Interviewer: What surface of the target does the binder cover?

Designer: A patch of helix and adjoining loops, rich in lysine and arginine, on a helix-turn-helix protein from Bacillota. The binder is an antibody Fv. All structures and binding effects here are computed predictions, not laboratory measurements.

Interviewer: The target sequence is: MSYIALNTKRLIQSKGLKQKRVAEKAGYNPKKFSDMLNGRKLITADDVLPIAEALEVSANDLLKRPNDIVIKSED

The starting antibody, numbered sequentially along each chain, is: VH: EVQLVQSGAEVKKPGSSVKVSCKASGGTISSYYVSWVRQAPGQGLEWMGGILPMFGDTNYAQKFQGRVTITADESTSTAYMELSSLRSEDTAVYYCAREGSRGEVLGIWGQGTLVTVSS VL: NFMLTQPHSVSESPGKTVTISCTRSSGNIEDSYVYWYQQRPGSAPTTVIYRDNKRPSGVPDRFSGSIDSSSNSASLTISGLKTEDEADYYCQSFDSSRFSYVFGGGTKLTVL

Backbone model:
Amino acid sequence: MSYIALNTKRLIQSKGLKQKRVAEKAGYNPKKFSDMLNGRKLITADDVLPIAEALEVSANDLLKRPNDIVIKSED
Amino acid sequence: EVQLVQSGAEVKKPGSSVKVSCKASGGTISSYYVSWVRQAPGQGLEWMGGILPMFGDTNYAQKFQGRVTITADESTSTAYMELSSLRSEDTAVYYCAREGSRGEVLGIWGQGTLVTVSS
Amino acid sequence: NFMLTQPHSVSESPGKTVTISCTRSSGNIEDSYVYWYQQRPGSAPTTVIYRDNKRPSGVPDRFSGSIDSSSNSASLTISGLKTEDEADYYCQSFDSSRFSYVFGGGTKLTVL
């Protein structure tokens, strides 16, 4: 499952949005959108903007890695 | 069982700031949206803003933009809300609320913190 | 931007059924889920309905939620009213145009 799918699901939940309505706003058949979010179909670069616009977030919000640990490297 | 425990009541003068804390016990806040909701005496509920702690992403209601700052410390499972330039109409009970695990957007509520603004 | 409008108060006798309305002023009620909160005096709110019509664990099945798209509204229905149901009730939905959790004005339920 991609980070895009995970972040999209998280935003839909936190905003209290209906997944089928988000799919429609992004221009997807709800079945296809569900398959994308559950890892049965690929999410490509071309999908990022329509999904971000439907959620009214930035593309960067969809690309963030949840639970990443940032370790600063020092010489 | 997750509980949200807030800091104690505060009495403030107009023009000052207040910072309320909200500590989660028995669970995490990192991956859950945490909101702040206030209620003036005898009035309804009013959403102020919230944070998704793992990203530090904040959102503020337009009414409070510029006066409210919401932060989180994942290591202590604590969210904070700071409201500046206080005025008498800011007298209210301030609640934190976290997403529930089953789809609630405000599923777990703190006990509330009374902030009284008086001269 | 939209508002959610609730009646200021409703009352009904024990054992009867009450319905509290929540009308969205603009846009479509179906765009976002509706949530319902119960608040007793001196206490924090608690969720009684989430995602339009679901009950959290511990909430009796006499509480139900519904959506009426034709009137652009949601309703909370409480059947078999008990005196402990006397409380303030708030609906809430999300306004994606401004990233805001919007509450209704609240309804005081009196059980006489």

The first trial combines heavy-chain D57T with light-chain S96K and Y101K. What do the original residues touch?

Designer: Heavy-chain Asp57 forms a salt bridge with target Lys64 but sits near the like-charged Asp61. Light-chain Ser96 grazes target Lys25 and Glu56, and light-chain Tyr101 hydrogen-bonds to the backbone of target Ser14. Compared with the starting design, our reference until something improves on it, the combination is expected to hurt. Light-chain Lys96 reaches target Leu17, but that salt bridge and hydrogen bond disappear. Those losses may matter, though no single substitution can be blamed.

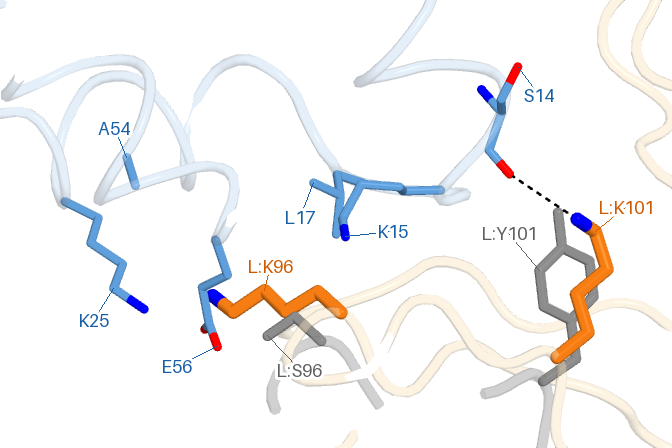
Light-chain S96K and Y101K near target Ser14, Leu17, Lys25 and Glu56, with old side chains gray, new ones orange and target residues blue. Each close-up shows one of several predicted models, with close polar atoms joined by dashes; a bond that most other predictions lack is treated as absent in the text.

Interviewer: What about heavy-chain F55D?

Designer: This CDR-H2 phenylalanine rests against target Lys64, Arg65 and Pro66. Replacing it is expected to hurt. Aspartate only brushes target Asn67, which suggests that ring packing is worth more here than a negative charge, despite the basic neighbors.

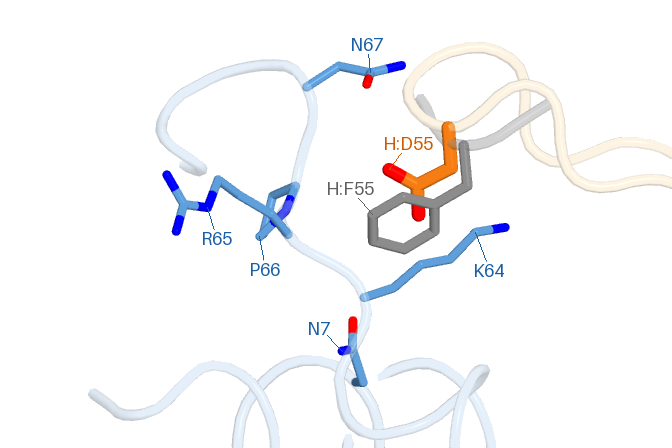
Heavy-chain F55D beside target Lys64, Arg65, Pro66 and Asn67.

Interviewer: And heavy-chain D57E, lengthening the acid that pairs with target Lys64?

Designer: That is expected to make little difference, so the reference stays. Glutamate bridges to both Arg10 and Lys64 of the target, yet remains near its Asp61. Continued repulsion and a more flexible side chain may offset the extra pairing.

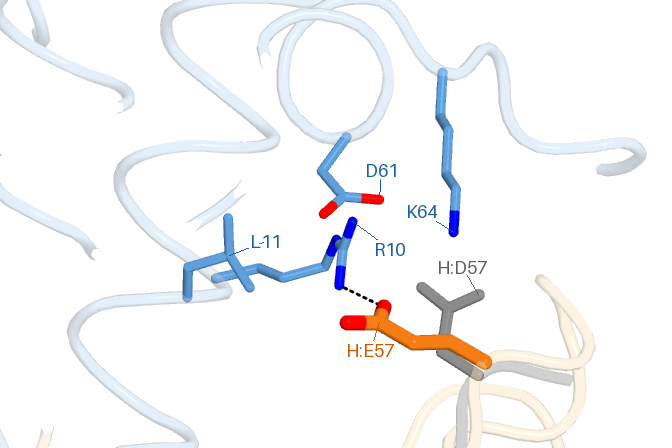
Heavy-chain D57E among target Arg10, Leu11, Asp61 and Lys64.

Interviewer: How does heavy-chain G103F fare with light-chain Y33I and S96L?

Designer: Heavy-chain Gly103 skims target Gln13, as light-chain Ser96 does target Lys25 and Glu56. Light-chain Tyr33 lies along the target's Gly16, Leu17 and Lys18 loop, with a backbone hydrogen bond to Gly16. Together the substitutions are expected to hurt. Isoleucine keeps the loop contacts and the other two add packing, but light-chain Glu30 loses its salt bridge to target Lys18. More hydrophobic contact need not mean a better interface.

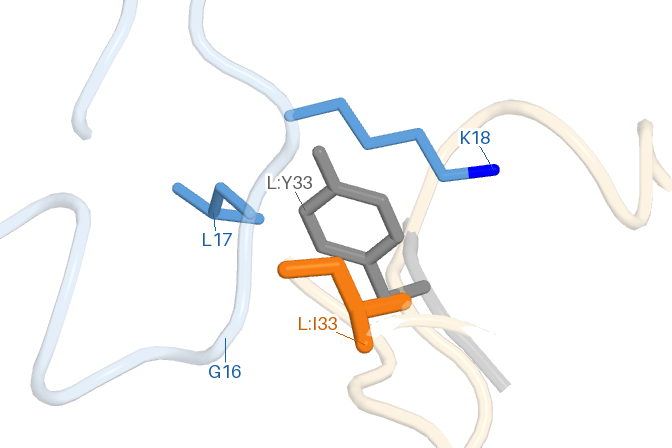
Light-chain Y33I against target Gly16, Leu17 and Lys18.

Interviewer: What happens with light-chain S96H alone?

Designer: The serine, in CDR-L3, has only those glancing contacts with target Lys25 and Glu56. Histidine there is expected to hurt. It settles against target Leu17, while light-chain Tyr33 lets go of target Gly16 and heavy-chain Asp57 loses its salt bridge. The extra bulk probably nudges the antibody off other contacts.

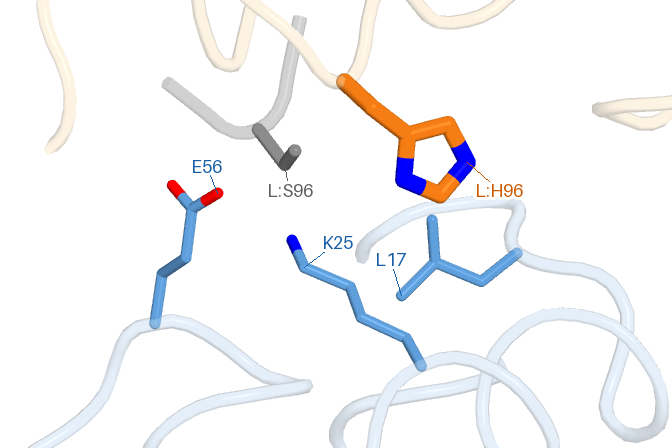
Light-chain S96H near target Leu17, Lys25 and Glu56.

Interviewer: And light-chain Y33I by itself?

Designer: This removes the ring covering target Gly16 through Lys18, and it is expected to hurt. Isoleucine touches the same residues and keeps the backbone bond, so its own contacts do not explain the result. Nearby, light-chain Glu30 trades its salt bridge with target Lys18 for a backbone hydrogen bond, which may contribute.

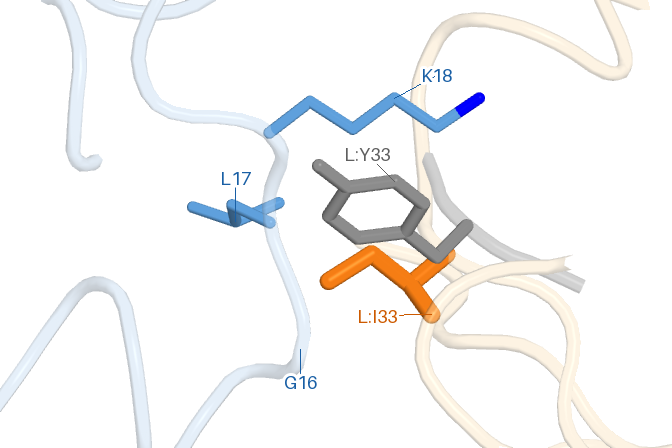
Light-chain Y33I beside the target loop of Gly16, Leu17 and Lys18.

Interviewer: What does heavy-chain E99S do?

Designer: This CDR-H3 glutamate hydrogen-bonds to target Gln13 and leans on Ser14. The substitution is expected to help, and the variant becomes the reference. Serine stays against target Ser14 while the antibody shifts. Heavy-chain Tyr33 and Leu52 now meet target Lys15 and Leu11 respectively, and heavy-chain Met54 gains a backbone hydrogen bond with target Lys64. The salt bridges from heavy-chain Asp57 to target Lys64 and light-chain Glu30 to target Lys18 go, as does the backbone bond to target Gly16. The smaller side chain plausibly allows a better overall fit.

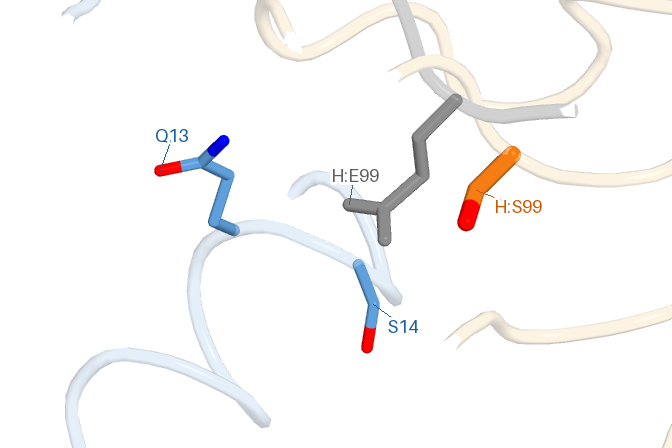
Heavy-chain E99S next to target Gln13 and Ser14.

Interviewer: On that background, what about heavy-chain G103I with light-chain F94D and S97T?

Designer: Heavy-chain Gly103 still skims target Gln13, light-chain Phe94 now rests on target Leu17, and light-chain Ser97 has no lasting contact. This set is expected to help, and all three join the reference. The new side chains touch little themselves. However, light-chain Phe99 gains packing with target Leu17, light-chain Asp31 with target Arg21, and light-chain Ser96 forms a backbone hydrogen bond with target Lys25. Removing the ring may let its neighbors settle closer, but the trial does not separate the three effects.

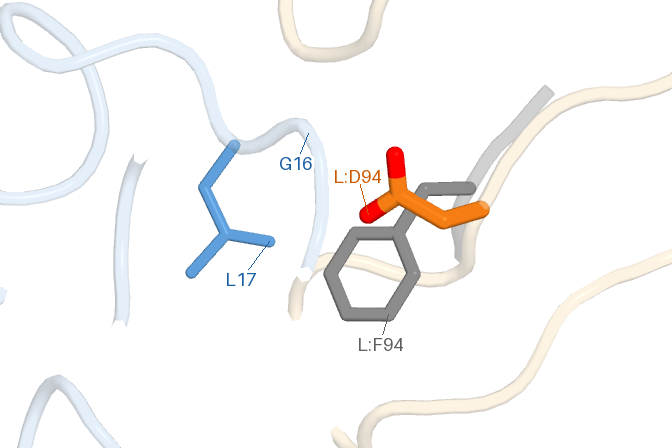
Light-chain F94D near target Gly16 and Leu17.

Interviewer: How about heavy-chain R102L?

Designer: In the reference, the arginine lies against target Asp75 and forms a salt bridge with it. Leucine is expected to hurt badly. It finds no stable partner, so the lost charge pair is the likely cause.

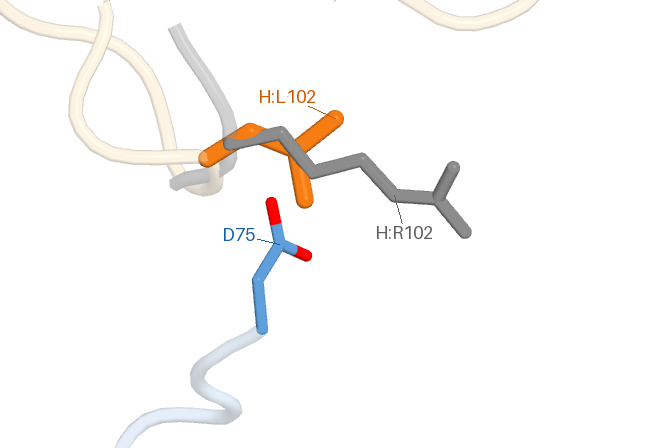
Heavy-chain R102L with target Asp75.

Interviewer: And light-chain F99D?

Designer: That phenylalanine sits against target Lys15 and Leu17 and makes a backbone hydrogen bond with target Glu56. The change is expected to hurt greatly. The antibody can no longer be placed reliably, so its new contacts are unknown. Presumably aspartate sacrifices hydrophobic packing while bringing a negative charge toward the target's glutamate.

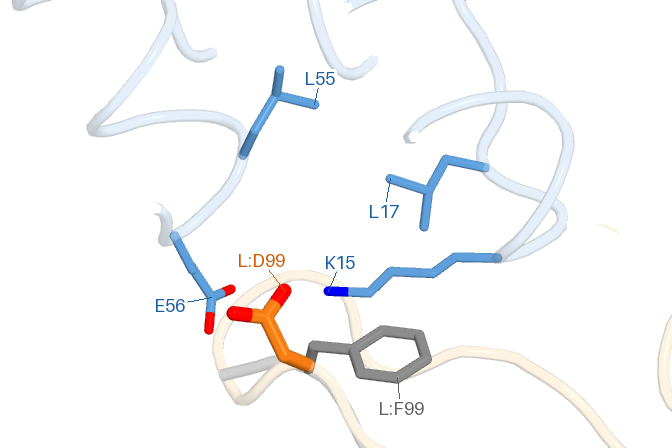
Light-chain F99D laid onto the reference pose, with target Lys15, Leu17, Leu55 and Glu56.

Interviewer: What comes of heavy-chain F55H and S101E with light-chain R51D?

Designer: Heavy-chain Phe55 now nestles among target Asn7, Leu11, Asp61 and Lys64. Heavy-chain Ser101 brushes target Gln13 and Lys72, and light-chain Arg51 pairs with target Glu74. These substitutions are expected to hurt severely, and no trustworthy binding arrangement emerges. A more polar ring, an added acid or the charge reversal facing target Glu74 could each contribute.

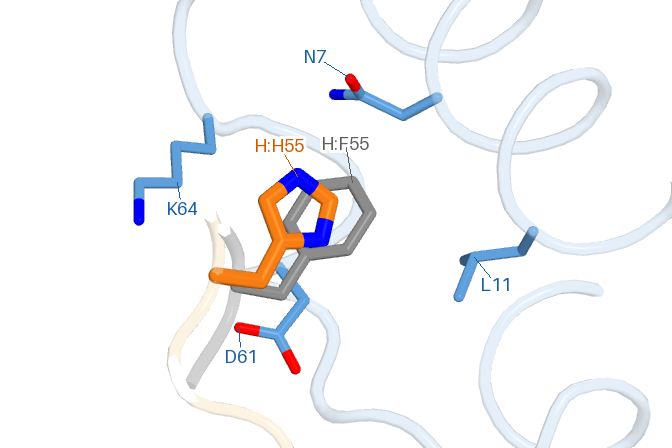
Heavy-chain F55H overlaid on the reference pose, among target Asn7, Leu11, Asp61 and Lys64.

Interviewer: What about light-chain Y33D?

Designer: In this pose the tyrosine covers target Leu17 and Lys18. Aspartate is expected to hurt a great deal. It forms a salt bridge with that lysine but leaves the leucine, and the charge pair apparently cannot replace the ring's broad surface.

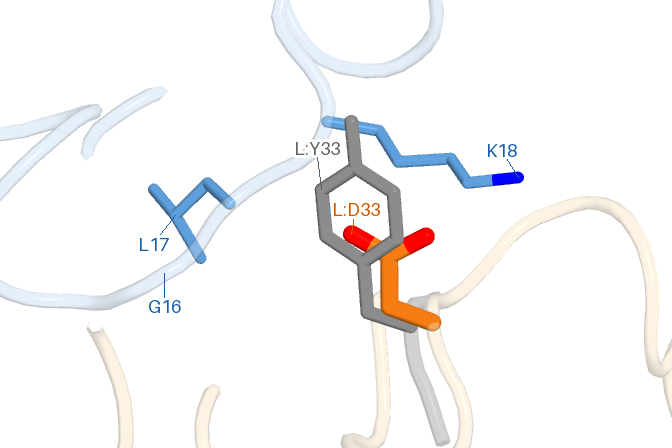
Light-chain Y33D beside target Gly16, Leu17 and Lys18.

Interviewer: And heavy-chain D57T with light-chain S32T and S96N?

Designer: Heavy-chain Asp57 now pairs with target Lys15. Light-chain Ser32 grazes target Lys18, and light-chain Ser96 has its backbone bond with target Lys25. The trio is expected to hurt. Heavy-chain Thr57 meets target Val57 and hydrogen-bonds to target Asp61, but gives up the salt bridge. Both light-chain positions keep their contacts, with asparagine also reaching target Arg21. The lost bridge is a plausible cause, though it is not isolated.

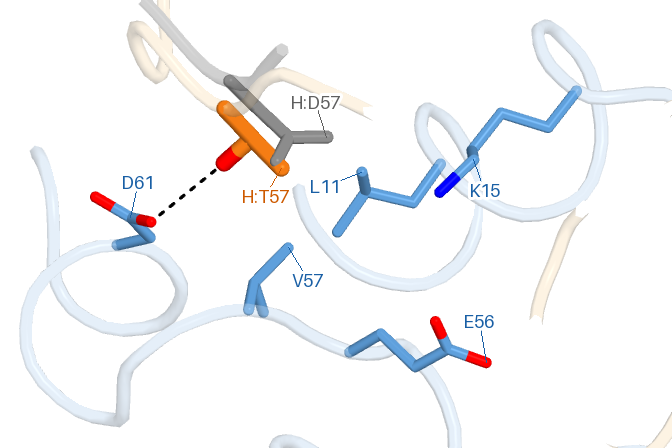
Heavy-chain D57T near target Lys15, Val57 and Asp61.

Interviewer: How does light-chain T97E fare?

Designer: The threonine just reaches target Glu56. Glutamate in its place is expected to hurt. It makes only marginal contact with target Lys25 and Glu56. Repulsion between the acids is possible, but such faint contacts explain little.

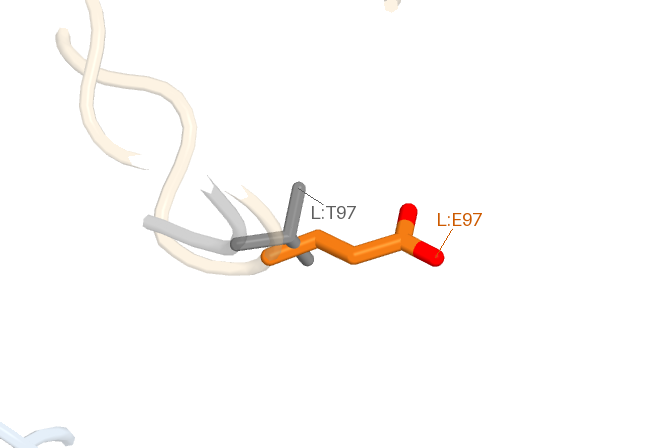
Light-chain T97E, with no target residue close enough to be drawn.

Interviewer: What does light-chain Y33I do in the current reference?

Designer: It replaces the tyrosine lying over target Leu17 and Lys18, and here it is expected to hurt sharply. Isoleucine still touches both, but light-chain Asp52 loses its salt bridge to target Lys18, and heavy-chain Asn59 its hydrogen bond to target Lys15. The flat ring may maintain a spacing that those polar contacts need.

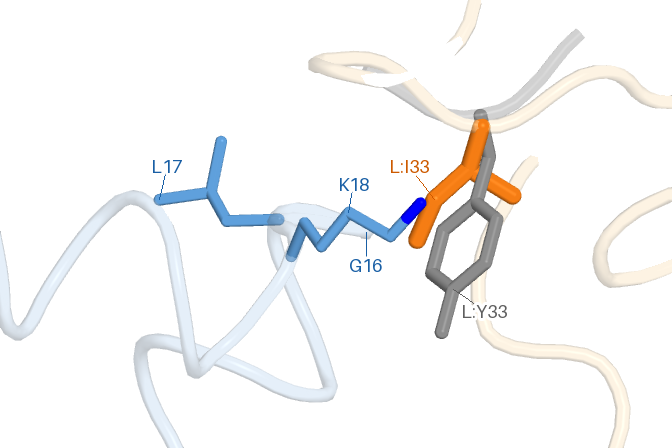
Light-chain Y33I with target Gly16, Leu17 and Lys18.

Interviewer: Which design comes out best overall?

Designer: The one carrying heavy-chain E99S and G103I with light-chain F94D and S97T. Together they are expected to help greatly relative to the start, although confidence in the predicted interface is only moderate.

Its sequence is: VH: EVQLVQSGAEVKKPGSSVKVSCKASGGTISSYYVSWVRQAPGQGLEWMGGILPMFGDTNYAQKFQGRVTITADESTSTAYMELSSLRSEDTAVYYCARSGSRIEVLGIWGQGTLVTVSS VL: NFMLTQPHSVSESPGKTVTISCTRSSGNIEDSYVYWYQQRPGSAPTTVIYRDNKRPSGVPDRFSGSIDSSSNSASLTISGLKTEDEADYYCQSDDSTRFSYVFGGGTKLTVL

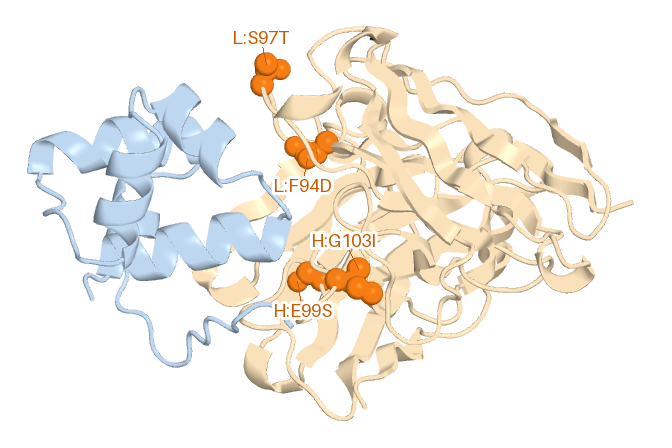
The whole final complex, with the target pale blue, the binder pale orange and side chains that differ from the start as orange spheres.

Interviewer: So what does this target want from a binder?

Designer: The predictions favor aromatic rings on its exposed nonpolar surfaces: light-chain Tyr33 over target Leu17 and Lys18, light-chain Phe99 against target Lys15 and Leu17, and heavy-chain Phe55 by target Leu11 and Lys64.

Around these they favor matched charges, most clearly heavy-chain Arg102 opposite target Asp75. Light-chain Arg51 likewise faces target Glu74, while heavy-chain Asp57 and light-chain Asp52 and Asp31 meet target Lys15, Lys18 and Arg21 respectively, though no trial isolates those pairs.

Small side chains seem to suit heavy-chain position 99 and light-chain position 96, and light-chain position 94 can do without its ring, at least alongside the accompanying substitutions. The predictions argue against swapping the three anchoring rings for acids simply because the surface is basic, putting isoleucine in place of light-chain Tyr33, or adding bulk merely to gain contacts.